# Substitutions in a nanobody directed at a lipoyl-binding domain

The target was a lipoyl-binding domain-containing protein from Lactobacillaceae, and the binder was a nanobody (VHH).

Target sequence: MNEATYFWTKEIDGKTRVGLTKAGQDELGSIKFANLPSVGDQVTAGKTLMSVEAEKAVSDIDSPVSGKIVAVNPQLDNDFDALNGEAEADAWLVDVQPA

Starting nanobody sequence: DVQLVESGGGLVQAGGSLRLSCAASGFTVGSSTMYWGRQAPGKGREWVSGIFKNTDRTAYASSVKGRFTISRDNAKNTLYLQMNNLKPEDTALYYCVKFRDFDDLQTSGGGGSFYWGQGTQVTVSS

Structure prediction before any mutation:
């Protein structure tokens, strides 16, 4: 499975923003709960970025990039509705600073 | 080794209360993101409530919000689910789940990201 199927990436101020694609949302269904990294964590391409309890699947989803987590979407502090909405740009997860 | 053992289920009349326990070993509940799920006979699994690592922030499915409370006791290394105003549709096998720690996932080569308990049965009669 290609990580690019589940995630999009976008360069923002020298950092890589990682978000969930519409295809990823459709494959998982409604995301109910998830485990995400924290600011300061090191993530490695091909290793788990996010684990989800979702309507259609319980799944580990591998990171498309490597680097240090410098931001986590604050909308995910209370619920995961941003990951299930129509606006793909709002379904961002983390910002990663490359090595 | 990680173990999760649920208890506290039983038969209760509608409107009643139960408190479920998830006794944990092999890790510290306070530093783990954990949740309760349930599965009714002949139905798919349903997420019920979660609690985030290192905080007391909690989240609830809309079907249980206001009736159920997730909590933990770090001294007893136990996760709880207080269930009030129980309804027949709450009848299910209730299980607790621990996400595998992020640092472990980055350095270890094997295993899934989830640890599951065996569950405790809750039956709510009308």
């Amino acid at each position: 499975m290609n990580e690019a199927t589940y995630f999009w990436t976008k360069e923002i101020d020298g950092k890589t923003r990682v978000g969930l694609t519409k295809a990823g949302q459709d494959e998982l269904g409604s995301i109910k709960f998830a485990n995400l990294p924290s600011v300061g964590d090191q993530v490695t391409a091909g290793k788990t970025l996010m684990s989800v309890e979702a309507e259609k699947a319980v799944s580990d989803i591998d990171s498309p990039v490597s680097g240090k987590i410098v931001a986590v979407n604050p909308q995910l502090d209370n619920d995961f509705d941003a990951l299930n909405g129509e606006a793909e740009a709002d379904a961002w997860l983390v910002d990663v600073q490359p090595a | 080794d990680v173990q999760l053992v649920e208890s506290g289920g039983g038969l209760v009349q509608a409107g009643g209360s139960l408190r479920l326990s998830c006794a944990a070993s092999g890790f510290t509940v306070g530093s783990s993101t954990m949740y309760w799920g349930r599965q009714a006979p002949g139905k798919g699994r349903e997420w019920v409530s979660g609690i985030f690592k290192n905080t007391d922030r909690t989240a609830y499915a809309s079907s249980v919000k206001g009736r159920f409370t997730i909590s933990r006791d770090n001294a007893k290394n136990t996760l709880y689910l207080q269930m009030n105003n129980l309804k027949p549709e709450d009848t299910a096998l209730y299980y607790c789940v621990k996400f595998r720690d992020f640092d472990d996932l980055q350095t270890s080569g094997g295993g899934g990201s989830f640890y599951w308990g065996q569950g405790t049965q809750v039956t709510v009669s009308s």

The site comprised the target's strand residues Lys32 to Asn35, Leu49 to Glu53 and Ala57 to Asp60, their neighboring loops, and a largely helical stretch from Leu76 to Phe80. In the starting design, binder Thr33, Tyr35, Trp47, Phe52 and Phe99 surrounded target Phe33. Framework Arg45 formed a salt bridge with target Glu53, CDR2 reached target Asp77, and CDR3 lay across the strands. Residues are numbered sequentially along each chain, without an antibody numbering scheme.

All structures and changes in binding described here were predicted, and none was measured. Each mutant was made from, and compared with, the running best, which was initially the starting design.

## CDR1 beside target Phe33 and Glu53

Predicted affinity after Y35F stood far below that of the running best. Binder Tyr35 had packed against target Phe33 and Glu53 and hydrogen-bonded to Glu53. Phenylalanine kept the packing but lacked the hydroxyl for that bond. Binder Arg45 also lost its packing on Glu53 and its hydrogen bonds to the backbone of target Ala54 and Ala57, suggesting that the surrounding polar network had loosened.

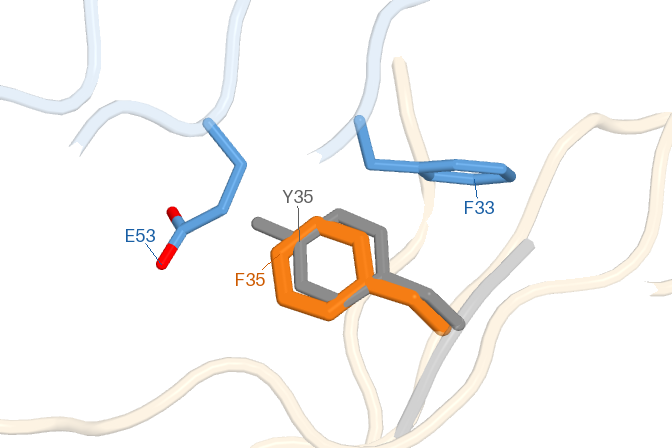
Y35F beside target Phe33 and Glu53, with the old side chain in gray, the new one in orange and target residues in blue. These views use one predicted model apiece and draw its polar contacts as dashes; only those that persist from model to model count as bonds in the text.

With Y35D, the binder was predicted to bind the target much less tightly. The complex could not be modelled with confidence, so no new contacts could be assigned. Aspartate removes the ring that lay against target Phe33 and would bring a negative charge toward Glu53, either of which may have been costly.

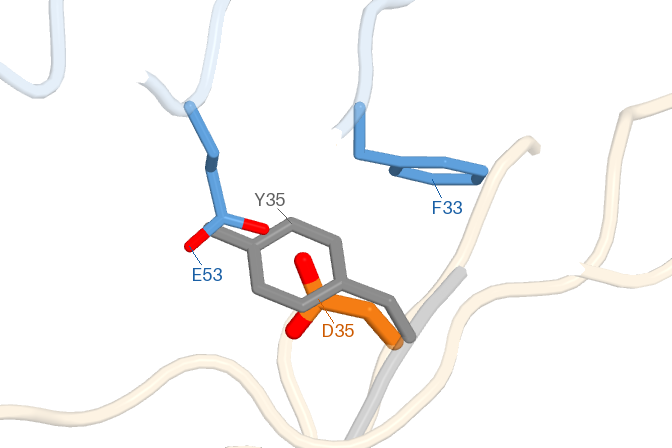
Y35D at the binder position facing target Phe33 and Glu53.

Against the target, the Y35H form performed far worse in prediction than the running best, again without a reliable binding mode. Histidine can form hydrogen bonds, but it is shorter and more polar than tyrosine and may have been unable both to cover target Phe33 and to reach Glu53. Tyr35 was retained.

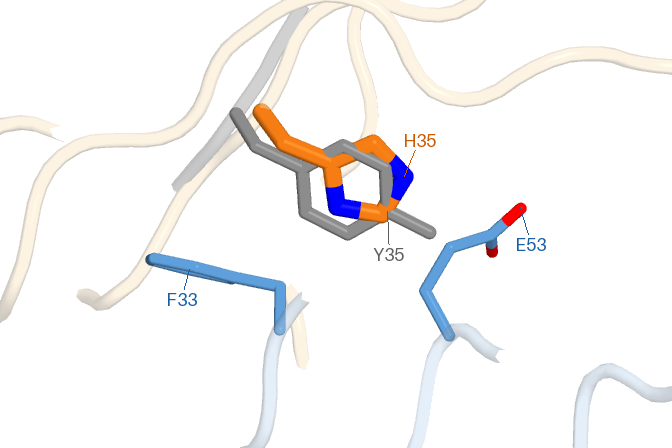
Y35H shown with target Phe33 and Glu53.

## CDR3 over the target strands

Introduced into the binder, F99Y gave a computed affinity that was severely compromised. Tyrosine packed against target Phe33, Ala34, Asn35 and Ser51, as Phe99 had. Elsewhere, binder Thr33 gained a hydrogen bond and packing with Asn35, and binder Ala59 settled against Phe33. However, binder Arg45 lost its salt bridge and packing with target Glu53 and its bond to the Ala54 backbone. The added hydroxyl may have been accommodated only by a shift that cost these interactions. Phe99 was kept.

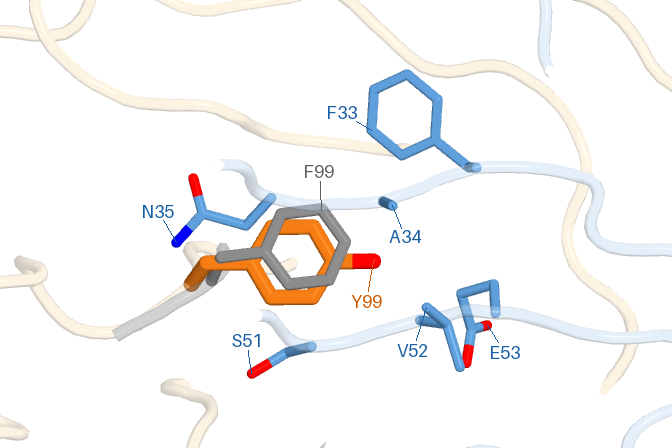
F99Y alongside target Phe33 to Asn35 and Ser51 to Glu53.

## CDR2 between target Phe33 and the helical stretch

Predicted affinity after A59S stood above that of the running best. Binder Ala59 had only grazed target Phe33, and serine made similarly faint contact with both Phe33 and Asn78, while binder Ser113 stopped packing against target Asp60. A hydroxyl may suit this polar edge of the site, but no new hydrogen bond appeared and the contacts did not explain the gain. This mutant became the running best.

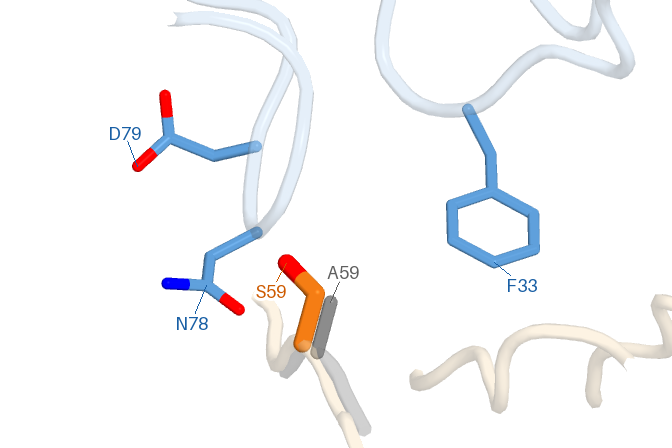
A59S near target Phe33, Asn78 and Asp79.

With F52M, the binder was expected to bind the target less tightly. In the running best, binder Phe52 packed against target Phe33, Asn78 and Phe80, linking the strand to the helical stretch. Methionine retained only Phe33. A broad, rigid ring probably filled the space between the target's aromatic side chains better than a flexible chain did, and Phe52 stayed.

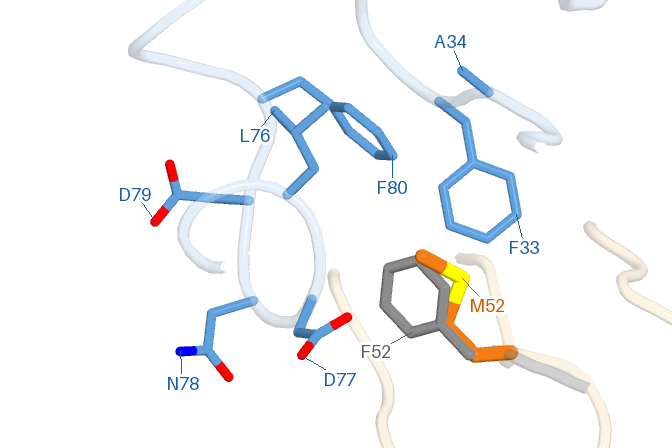
F52M with target Phe33, Ala34 and Leu76 to Phe80.

Against the target, the form combining Y35F, F52M and S59Q performed worse in prediction than the running best. Binder Phe35 again lacked the bond to target Glu53, and Met52 reached Phe33 and Phe80 but not Asn78. The longer Gln59 packed against target Phe33 and Asn78 and hydrogen-bonded to the Asp77 backbone. Binder Thr33 gained a bond and packing with target Asn35, and Phe99 reached Val52. Meanwhile, binder Arg45 lost its hold on target Ala57 and Val58, and Ser113 lost its backbone bond to Asp60. The net loss could not be assigned to any one substitution, and the combination was dropped.

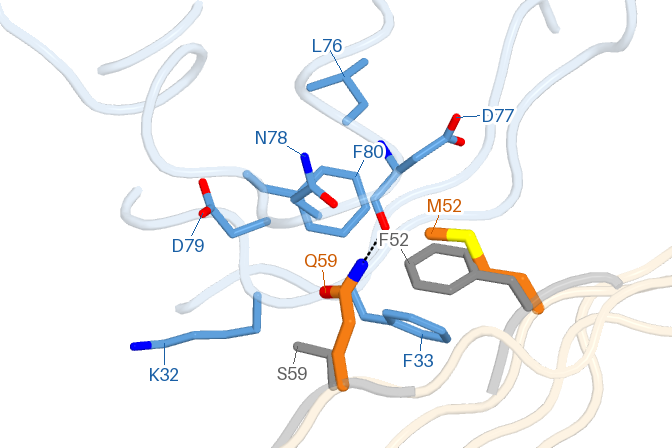
F52M and S59Q facing target Lys32, Phe33 and Leu76 to Phe80.

## CDR1 and target Glu53

Introduced alone into the Ser59 binder, Y35F gave a predicted affinity that was heavily compromised. The ring still packed against target Phe33 and Glu53, but the hydrogen bond to Glu53 was gone, as was the backbone bond from binder Ser113 to target Asp60. New contacts of binder Thr33 with target Asn35, and of Phe102 with Gln42, evidently did not compensate. Arg45 kept its contacts this time, which pointed to the missing hydroxyl bond as the cost shared by both single Y35F mutants. Tyr35 remained in the running best.

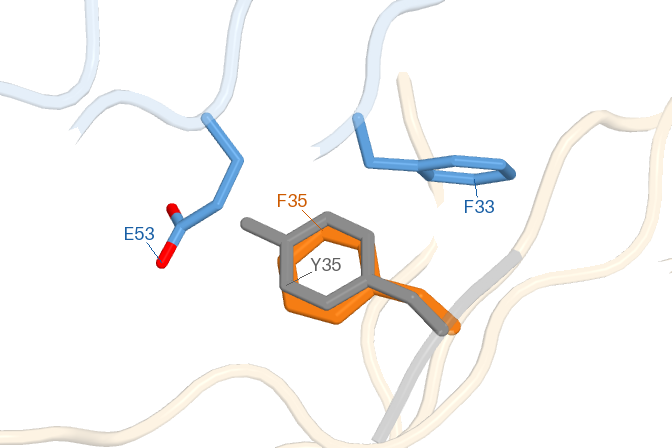
Y35F in the Ser59 binder, with target Phe33 and Glu53.

## The rim at target Asp77 and Asn35

Computed affinity after R57I stood below that of the running best. Binder Arg57, in CDR2, had packed against target Asp77 and hydrogen-bonded to its backbone. Isoleucine packed against Asp77 and Asn78, but its side chain could not donate a hydrogen bond. A purely hydrophobic group seemed poorly matched to this polar, acidic surface, and it was not adopted.

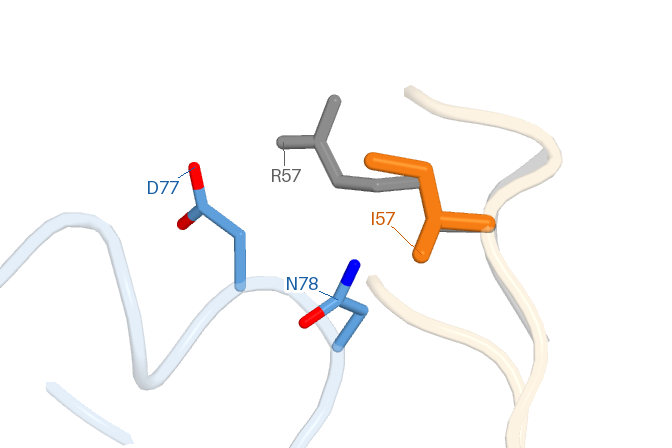
R57I next to target Asp77 and Asn78.

With R100H, the binder was predicted to bind the target less tightly. Binder Arg100, in CDR3, had made only marginal contact with target Asn35. His100 bonded to Asn35 through its own backbone, while binder Ser113 lost its backbone bond to target Asp60. The contacts gave no clear explanation, although a change in loop shape or the loss of positive charge near an acidic target may have contributed. Arg100 was retained.

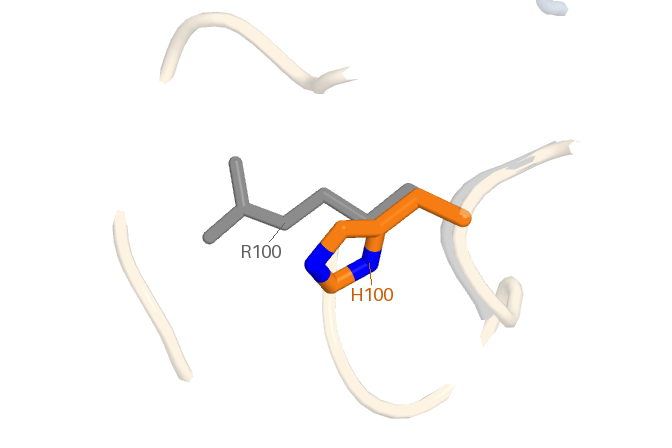
R100H in the binder, with no target residue close enough to be drawn.

## Target Phe33 and the neighboring helical stretch

Against the target, the F99N form performed far worse in prediction than the running best. Binder Phe99 had covered target Phe33, Ala34, Asn35 and Ser51, whereas the asparagine mutant yielded no trustworthy complex. A small amide probably could not replace that broad nonpolar surface. Together with F99Y, this suggested that the position needed a large ring without a polar tip.

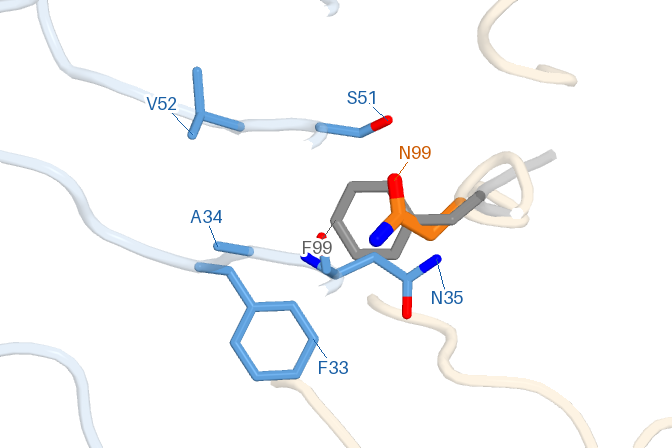
F99N, laid onto the earlier design's pose, with target Phe33 to Asn35, Ser51 and Val52.

Introduced into the binder, R57H gave a modelled affinity that was compromised. Histidine preserved the hydrogen bond to the target Asp77 backbone but lost the packing against that residue, the reverse of isoleucine. Arginine may have been preferred because it supplied reach, a hydrogen-bond donor and a positive charge together. Arg57 was kept.

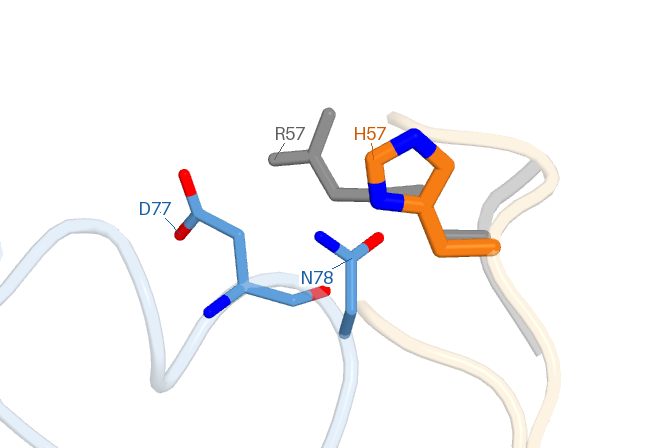
R57H beside target Asp77 and Asn78.

Predicted affinity after Y35F, S59Q and F114A together stood above that of the running best. Binder Phe35 kept its packing on target Phe33 and Glu53 without the hydrogen bond. Where Ser59 had made only faint contact, Gln59 packed against target Phe33 and Phe80 and hydrogen-bonded to the backbone of Leu76, Asp77 and Asn78. Binder Phe114 had lain against target Ser51, Val52, Val58 and Ser59, whereas alanine merely brushed Val58. Binder Thr33 gained a bond and packing with target Asn35, Arg45 moved its packing from Val58 to Ala57, and Phe102 left Pro37 and Leu49.

This mutant differed from the earlier triple mutant in retaining Phe52 and carrying Ala114. Either difference might have let Gln59 seat more fully and offset the missing hydroxyl, but this comparison isolated no single substitution. All three were carried forward in the new running best.

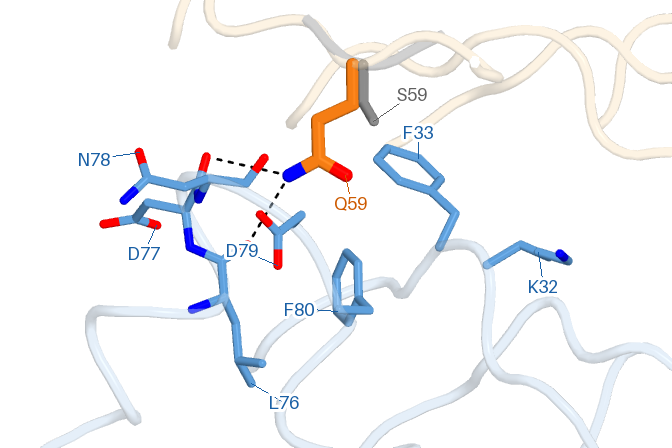
S59Q with target Lys32, Phe33 and Leu76 to Phe80.

With Q59A, the binder was expected to bind the target less tightly. Alanine still packed against target Phe33 but lost Phe80 and the hydrogen bonds to the backbone of Leu76, Asp77 and Asn78. This single substitution supported a real contribution from Gln59 within the model, probably because its amide was carried far enough to engage backbone groups of the helical stretch. Gln59 was retained.

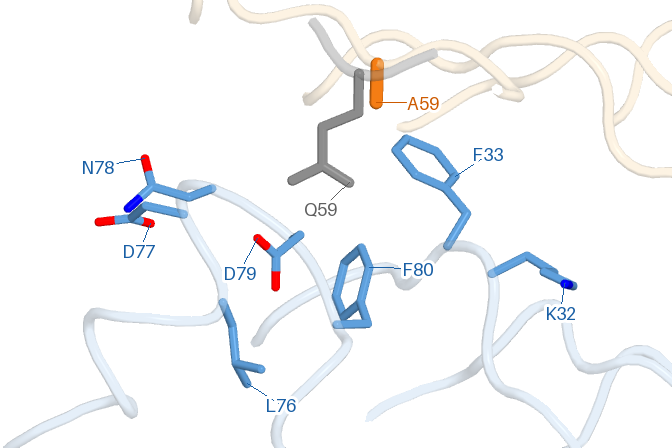
Q59A opposite target Lys32, Phe33 and Leu76 to Phe80.

## CDR1 and CDR3 around target Asn35

Against the target, the T33S form performed worse in prediction than the running best. Serine kept the hydrogen bond and packing that binder Thr33 had made with target Asn35, but no longer packed against target Phe33. Binder Arg45 also lost its bond to the target Ala57 backbone. The methyl group of threonine probably helped enclose Phe33 while the hydroxyl served Asn35, and Thr33 stayed.

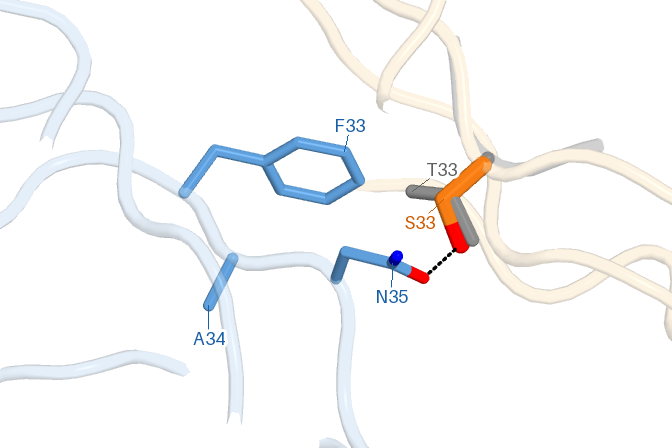
T33S with target Phe33, Ala34 and Asn35.

Introduced into the binder, F102L gave a predicted affinity that was improved. In the running best, binder Phe102 lay against target Asp41, Gln42 and Val43. Leucine packed instead against Asn35, Pro37 and Met50, and binder Gln106 gained packing on target Lys47, although Arg45 lost its bond to the Ala57 backbone. The smaller, branched side chain may have fitted the nonpolar surface of Pro37 and Met50 better than the ring did. This mutant became the running best.

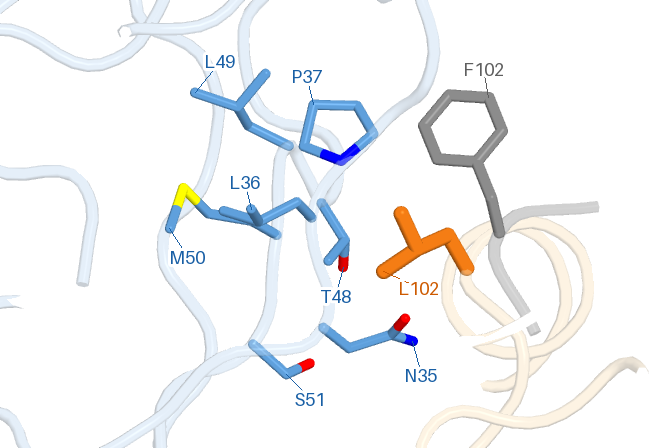
F102L among target Asn35 to Pro37 and Thr48 to Ser51.

## The resulting interface

The best design overall carried Y35F, A59Q, F102L and F114A relative to the start. It was predicted to bind far better than the starting design, and its interface was modelled with confidence.

Final nanobody sequence: DVQLVESGGGLVQAGGSLRLSCAASGFTVGSSTMFWGRQAPGKGREWVSGIFKNTDRTQYASSVKGRFTISRDNAKNTLYLQMNNLKPEDTALYYCVKFRDLDDLQTSGGGGSAYWGQGTQVTVSS

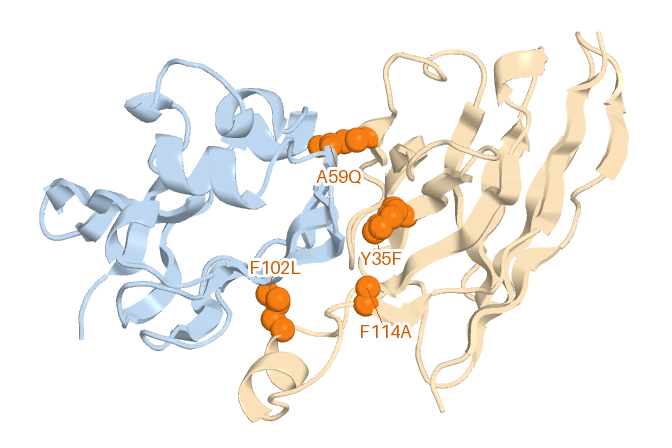
The whole final complex, with the target in pale blue, the binder in pale orange and the side chains that differ from the start as orange spheres.

The predictions favored a binder that enclosed target Phe33. Phenylalanine was preferred at binder positions 52 and 99, and threonine at 33, where it also hydrogen-bonded to target Asn35. Framework Trp47 and the salt bridge from Arg45 to target Glu53 were present at both start and finish, but neither binder residue was varied.

At the helical stretch, the predictions favored Gln59 for its bonds to the target backbone, and the long, charged Arg57, although the latter only packed against Asp77 in the final model. In CDR3, they favored the compact, hydrophobic Leu102 against target Pro37 and Met50, and arginine over histidine at 100.

Position 35 needed a large aromatic ring, and its outcome depended on context. Tyrosine was strongly favored in single substitutions, and phenylalanine entered the running best only together with Gln59 and Ala114, the latter never being tested alone. The predictions argued against aspartate or histidine at 35, tyrosine or asparagine at 99, methionine at 52, isoleucine or histidine at 57, and shortening Thr33 to serine or Gln59 to alanine.